# Fitting a nanobody to ribosomal RNA large subunit methyltransferase H

How does a binder grip a surface where charged, polar and greasy groups sit side by side? This site on ribosomal RNA large subunit methyltransferase H, from the Terrabacteria group, mixes helices, strands and loops, with lysines and acidic residues close to valines and aromatic rings. Every structure and binding outcome here is calculated, and none is measured.

Target: MKIKIICVGYLKQKPLNDLIADYKKQIKDITILEIPDEKELQGMKKEGEQILNKISKDEYVIALAIEGKKMTSEAFASVLDKVTTFQTPQITFIIGGSFGLSDEVKERSNMLLSFSDFTFPHQLMRLMLIEQIYRAISILKNHPYHK

Starting nanobody: QVQLQESGGGLVQAGGSLRLSCAASERDLIPHTIGWFRQGPGKEREFAAAILQSTGKTYYADSVKGRFTISRDNDKNTVYLQMNSLKPDDTAVYYCAASVYYSGGKYYDPGEYDYWGQGTQVTVSS

Backbone model:
């Protein structure tokens, strides 16, 4: 299982970076890539082009979007397991900037994923995503982290 | 492993309607694209319709546009092809296909699809 997380924006808050680093150390084969965010809505297309340039054809792409599919931690673990067993070892997650994701990024994606109907800062979503990835791996290994 | 099962084919008179269904054996595997292809007597397999699983965006061959509608039920992991105003030229074996990966917009190309159903016969009598 190879994990790539593409994030729009540079994470500047040290406590969030430290927590993310702790989870990252515990996940085999994980890469986090940052794309510069644009200041205006028109830049969302440019952000999308930069995101797409980091993705090869043979990657399974899950974009975070408020309209995306909601699921339990167990269902999420099952998705990651079955994708890597039956389709591809490379799973790529995308977290957009303040204006969300371009249509091109969403159309490239295999699925859209939603954590909640709540709106969260994308920097906090980054931590939540990596924690859920770690939790999913723990479920698949029967590790006691997930109760 | 991913297995696709078509249903809903049959014999129908010109001007009639049929609804084809495509079900996948594995509900947690979400491909990028589901497409419908058809192969008429003595013809090459040709594109009919496709739907993106992420956004629900649809694409149609010119020959079926306005008559065929592709749709999905994400809860049941099922894709449908509603075929209206059927013509004898629509007689074919209809295949459901799934592409795991993004095709670069080549949703019409059967070579971009990784999994195929066994096909269901649609026969339109004059």
């Amino acid at each position: 299982m190879k994990i790539k997380i593409i994030c729009v924006g540079y994470l500047k808050q040290k406590p969030l970076n430290d927590l993310i680093a702790d989870y990252k150390k515990q996940i085999k084969d994980i890469t986090i890539l940052e794309i510069p965010d644009e200041k205006e809505l028109q830049g969302m297309k440019k952000e999308g082009e930069q995101i797409l340039n980091k993705i090869s054809k043979d990657e399974y792409v899950i974009a975070l979007a408020i309209e995306g599919k909601k699921m339990t931690s167990e269902a999420f673990a099952s998705v990651l397991d079955k994708v890597t067993t039956f389709q591809t070892p490379q799973i790529t997650f995308i977290i957009g900037g303040s204006f969300g994701l371009s249509d091109e990024v969403k159309e490239r994606s295999n699925m859209l994923l939603s954590f909640s109907d709540f709106t969260f800062p994308h920097q906090l979503m980054r931590l939540m995503l990596i924690e859920q990835i770690y939790r999913a791996i723990s479920i698949l290994k029967n590790h006691p982290y997930h109760k | 492993q991913v297995q696709l099962q078509e249903s809903g084919g049959g014999l129908v008179q010109a001007g009639g309607s049929l609804r084809l269904s495509c079900a996948a054996s594995e509900r947690d595997l979400i491909p990028h694209t589901i497409g419908w292809f058809r192969q008429g007597p003595g013809k090459e397999r040709e594109f009919a319709a496709a739907i993106l699983q992420s956004t629900g965006k649809t694409y149609y061959a010119d020959s079926v546009k306005g008559r065929f509608t592709i749709s999905r039920d994400n809860d049941k992991n099922t894709v449908y092809l509603q075929m209206n105003s059927l013509k004898p030229d629509d007689t074919a074996v209809y295949y459901c296909a799934a592409s795991v990966y993004y095709s670069g917009g080549k949703y019409y190309d059967p070579g971009e699809y990784d999994y195929w159903g066994q096909g269901t016969q649609v026969t339109v009598s004059s």

Residues are numbered sequentially along each chain, without an antibody scheme. All mutations are in the nanobody's binding loops, CDR1 to CDR3, and each variant is compared with its parent, the best design so far.

## Leu29Phe and Ser54Asn

What happens when Leu29Phe in CDR1 accompanies Ser54Asn in CDR2? The result is a large predicted loss. In the parent, Leu29 rests on the target's Val83 and Gln87, while Ser54 hydrogen-bonds to the backbone of target Lys106 and Ser109 and nestles against Met111 and Leu112. The variant cannot be placed reliably. Both replacements are larger, so either might crowd its site.

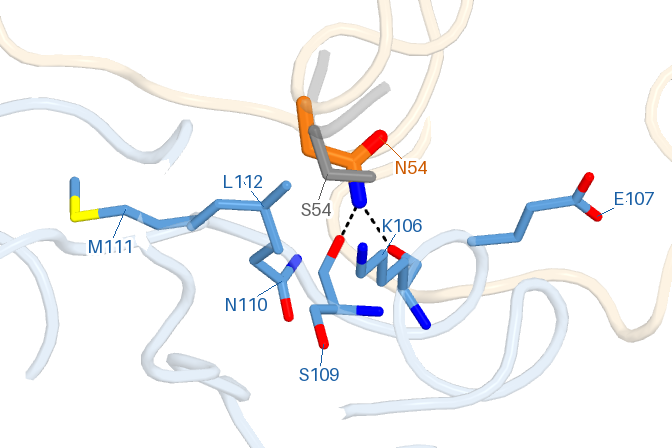
Ser54Asn beside target Lys106, Ser109, Met111 and Leu112, with the old side chain gray, the new one orange and target residues blue. In every panel, a dashed line is a polar contact in that particular model; the text counts only contacts that most of the models share.

## Leu29Thr and Tyr115Val

How do two smaller side chains, from Leu29Thr and Tyr115Val, fare? The variant ranks lower. Thr29 keeps the target's Gln87 but loses Val83, and Val115 in CDR3 gives up the tyrosine's faint touch on target Phe86. Reduced nonpolar contact is a plausible cause, though either mutation could be responsible.

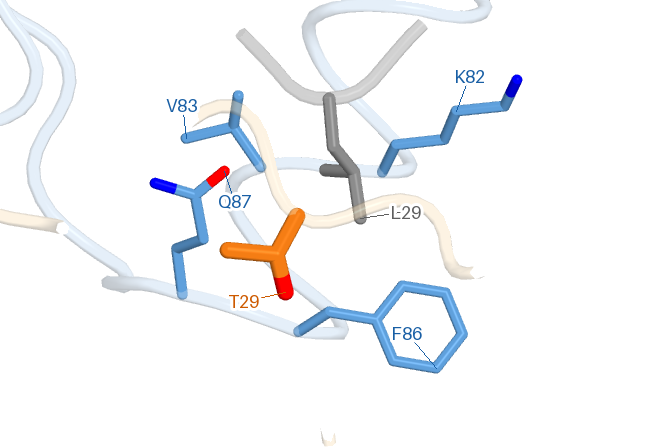
Leu29Thr with target Lys82, Val83, Phe86 and Gln87.

## Asp28Trp and Val100Asn

What comes of pairing Asp28Trp in CDR1 with Val100Asn in CDR3? The predicted effect is about neutral, and the parent stays. Asp28 hydrogen-bonds to the target's Ser78 and forms a salt bridge with its Lys82; tryptophan instead lies against Lys82, Phe86 and Gln87. Asn100 adds a hydrogen bond to target Gln87, while the binder's Glu26 loses its bridge to Lys82. Gains and losses may cancel.

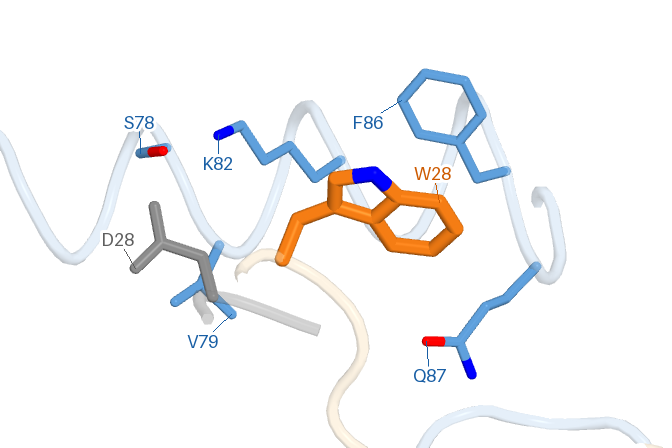
Asp28Trp with target Ser78, Val79, Lys82, Phe86 and Gln87.

## Val100Phe

And Val100Phe by itself? It brings a predicted gain and becomes the parent. Like valine, phenylalanine leans on the target's Gln87 and hydrogen-bonds through its backbone to target Asn110. The binder's Asp28 also settles against target Ser78 and Val79. The broader ring may fill this spot better, although its partners are unchanged.

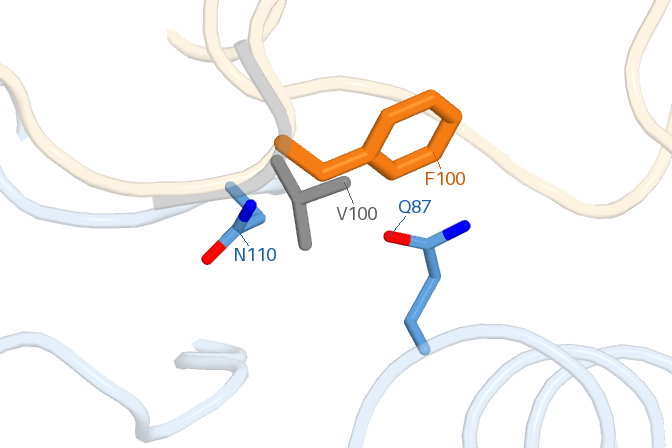
Val100Phe with target Gln87 and Asn110.

## Tyr101Asp

What does Tyr101Asp do next door in CDR3? It is expected to hurt. Tyrosine lies against the target's Lys57 and Asp58, whereas aspartate loses that packing and brings its negative charge near Asp58. The binder's Glu112 also loses its salt bridge to target Lys57. Repulsion and the lost contacts may both contribute.

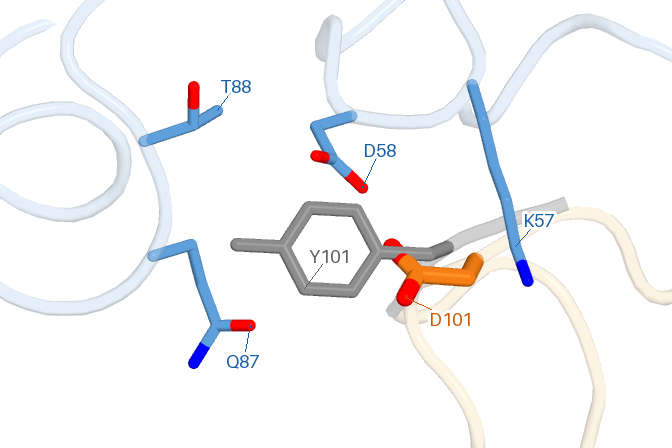
Tyr101Asp with target Lys57, Asp58, Gln87 and Thr88.

## Tyr102Arg

How does the calculation treat Tyr102Arg, one step further along? It disfavors the mutation. The tyrosine ring lies against the target's Arg108, while arginine only grazes that residue and target Lys57. The binder's Asp28 gains a salt bridge to target Lys82 but leaves Ser78 and Val79. A ring probably suits these positive neighbors better than another positive charge.

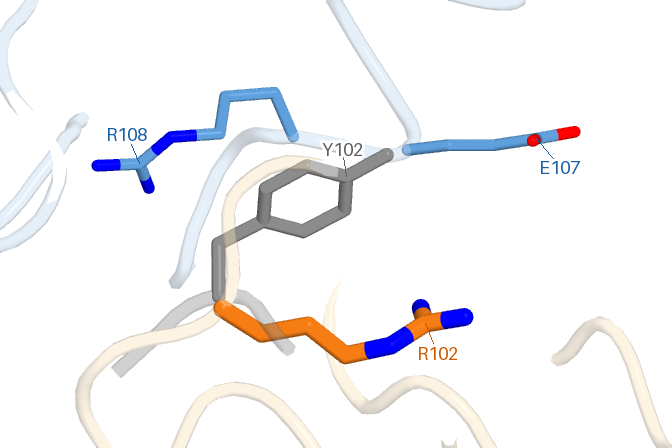
Tyr102Arg with target Glu107 and Arg108.

## Tyr101Arg and Tyr102Trp

What if Tyr101Arg and Tyr102Trp arrive together? The predicted effect is positive, and both are carried forward. Trp102 keeps a ring against the target's Arg108 and adds a backbone-to-backbone hydrogen bond with target Lys57. Arg101 trades the tyrosine's packing for a like charge near that same lysine, so an apparent repulsion need not decide a result. Tryptophan has the more persuasive contacts, but neither mutation is tested alone.

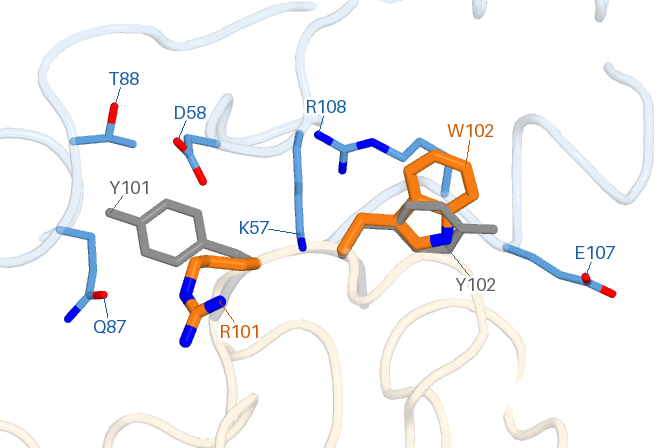
Tyr101Arg and Tyr102Trp with target Lys57, Asp58, Gln87 and Arg108.

## Ser54Arg and Phe100Leu

Where does Ser54Arg with Phe100Leu land? It ranks far lower, with no dependable binding geometry. Arginine replaces the serine tucked against the backbone of target Lys106 and Ser109, and leucine replaces the ring on target Gln87. Both variants that enlarge position 54 lose their pose, suggesting a tight space, but each carries a second mutation.

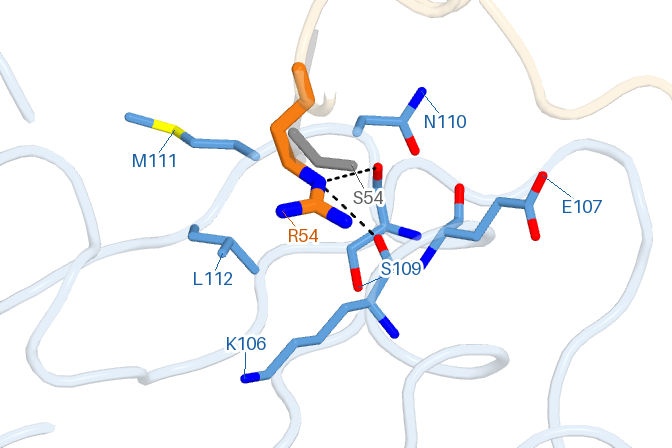
Ser54Arg with target Lys106, Ser109, Met111 and Leu112.

## Pro31Ile and Gln53Trp

Do Pro31Ile in CDR1 and Gln53Trp in CDR2 matter? They produce a large predicted loss. Both original residues merely brush the target's Asn110; isoleucine does the same, and tryptophan finds no lasting partner. Although Phe100 gains a backbone hydrogen bond to target Gln87, the binder's Glu26 loses target Lys82, and its Asp28 loses Ser78 and Val79. Local contacts explain little here, but removing proline might change the shape of CDR1.

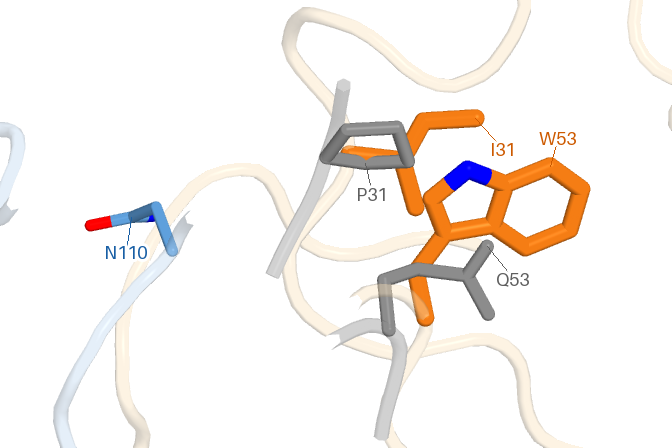
Pro31Ile and Gln53Trp with target Asn110.

## Arg27His

What about Arg27His in CDR1? The predicted effect is negative. Arginine has no persistent target contact, and histidine gains one with the target's Phe86. Yet on either side, Glu26 loses its bridge to target Lys82 and Asp28 lets go of target Ser78 and Val79. The new contact seems to cost its neighbors more than it earns.

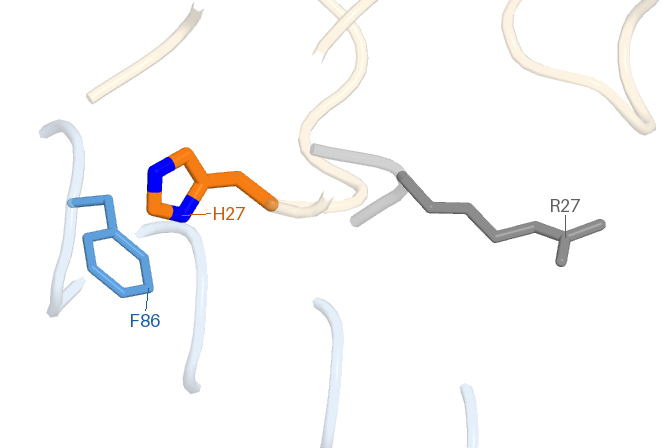
Arg27His with target Phe86, the old binder laid onto the new pose.

## Thr55Val

Does Thr55Val, a hydroxyl exchanged for a methyl in CDR2, register? It is favored by the calculation and joins the parent. Both residues sit against the target's Lys106 and Glu107, so the contacts do not explain the difference. Threonine makes no hydrogen bond to the target here, and valine may better suit the hydrocarbon stems of those charged residues.

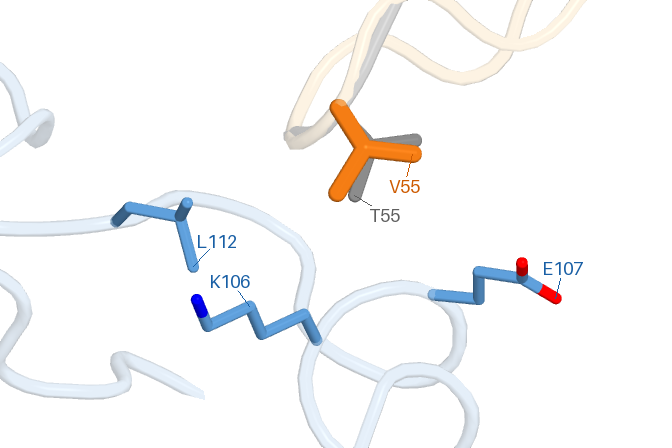
Thr55Val with target Lys106, Glu107 and Leu112.

## Leu29Lys and Trp102Asp

What follows from adding charges through Leu29Lys and Trp102Asp? The pair is strongly disfavored, and no trustworthy complex emerges. The parent's Leu29 contacts the target's Lys82, Val83 and Gln87, and its Trp102 covers target Lys57 and Arg108. Lysine could be repelled by Lys82, and aspartate, despite its complementary charge, cannot supply a ring's surface. Either could be the cause.

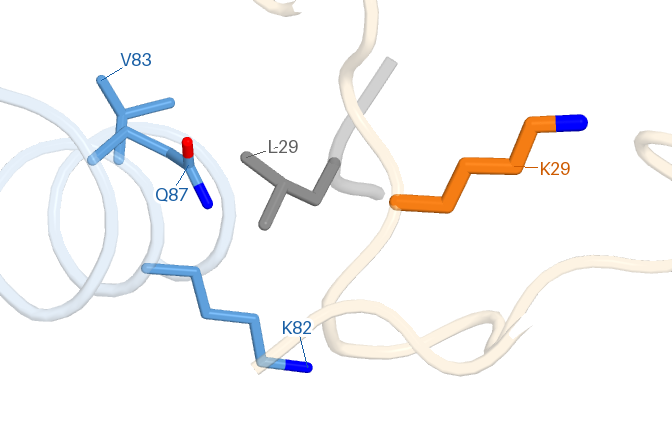
Leu29Lys with target Lys82, Val83 and Gln87, the variant laid onto the earlier design's pose.

## His32Asn and Lys57Leu

How do His32Asn in CDR1 and Lys57Leu in CDR2 compare with the parent? They are expected to hurt greatly, and the binding pose becomes uncertain. His32 hydrogen-bonds to the backbone of target Glu107 and Arg108, and the binder's own Lys57 forms a salt bridge with Glu107. Leucine cannot make that bridge and asparagine may not reach the backbone, but their effects cannot be separated.

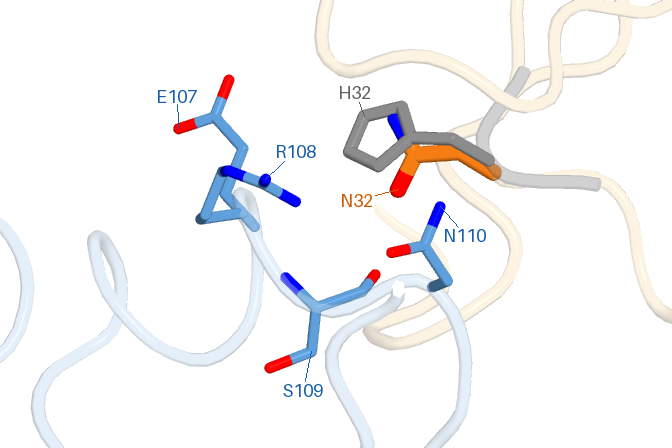
His32Asn with target Glu107, Arg108, Ser109 and Asn110.

## Asp28Ala and Trp102Leu

What is the effect of trimming with Asp28Ala and Trp102Leu? The calculation gives a predicted loss. Alanine exchanges a hydrogen bond to the target's Ser78 for packing against Ser78, Val79 and Lys82. Leu102 retains none of tryptophan's hold on target Lys57 and Arg108, and the binder's Tyr115 slips off target Gln87, although Arg101 now touches that lysine. The missing ring is a likely contributor, but it is not isolated.

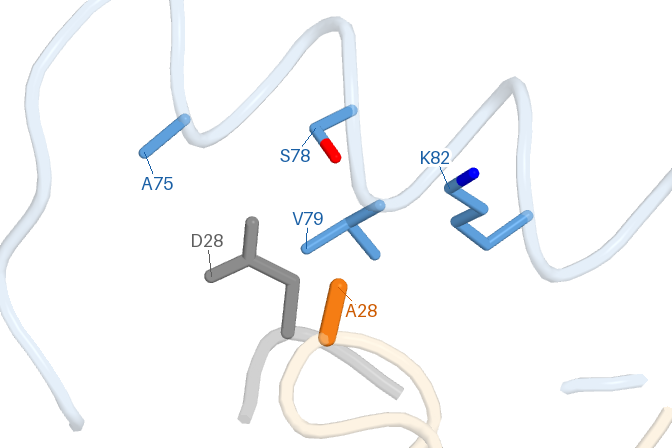
Asp28Ala with target Ala75, Ser78, Val79 and Lys82.

## Phe100Leu

What does Phe100Leu do on its own? It ranks lower. In this parent, Phe100 reaches the target's Tyr60 as well as Gln87, whereas leucine keeps Gln87 and the backbone bond to Asn110 but misses Tyr60. CDR1 gains some packing while losing its bonds to target Lys82 and Ser78. Since valine also ranks below phenylalanine, the ring's size and shape probably matter.

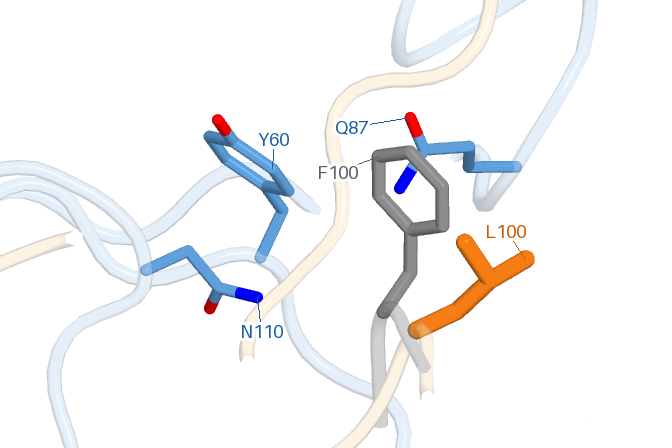
Phe100Leu with target Tyr60, Gln87 and Asn110.

## What this target asks of a binder

The best design carries Thr55Val, Val100Phe, Tyr101Arg and Tyr102Trp. It ranks far higher than the start, and its interface is modelled with confidence.

Final nanobody: QVQLQESGGGLVQAGGSLRLSCAASERDLIPHTIGWFRQGPGKEREFAAAILQSVGKTYYADSVKGRFTISRDNDKNTVYLQMNSLKPDDTAVYYCAASFRWSGGKYYDPGEYDYWGQGTQVTVSS

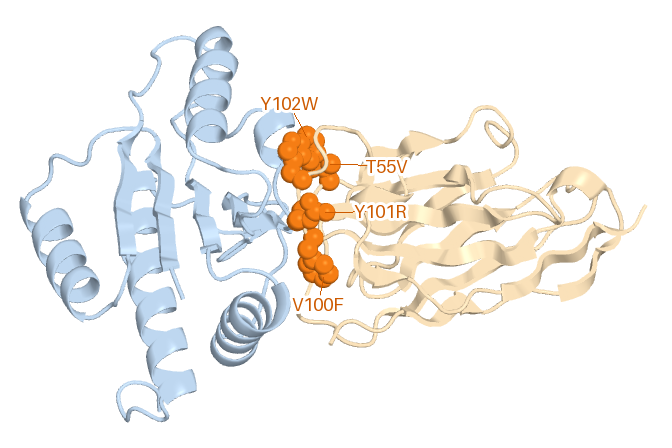
The final complex, target pale blue and binder pale orange, with side chains that differ from the start as orange spheres.

The predictions favor aromatic rings in CDR3: phenylalanine at 100 against the target's Tyr60 and Gln87, and tryptophan at 102 against its Lys57 and Arg108. Arginine is accepted at 101 alongside that tryptophan. In CDR2, they favor nonpolar valine at 55 against target Lys106 and Glu107.

They also support keeping the binder's greasy Leu29, small Ser54, hydrogen-bonding His32 and positive Lys57, though this evidence comes from paired mutations. Binder Glu26 and Asp28 supply polar links to target Lys82 and Ser78, which several lower-ranked variants lose.

The calculations argue against aspartate at 101, charged or aliphatic replacements for the ring at 102 and, more tentatively, bulk at 54. They also caution against adding a contact that unsettles the rest of CDR1.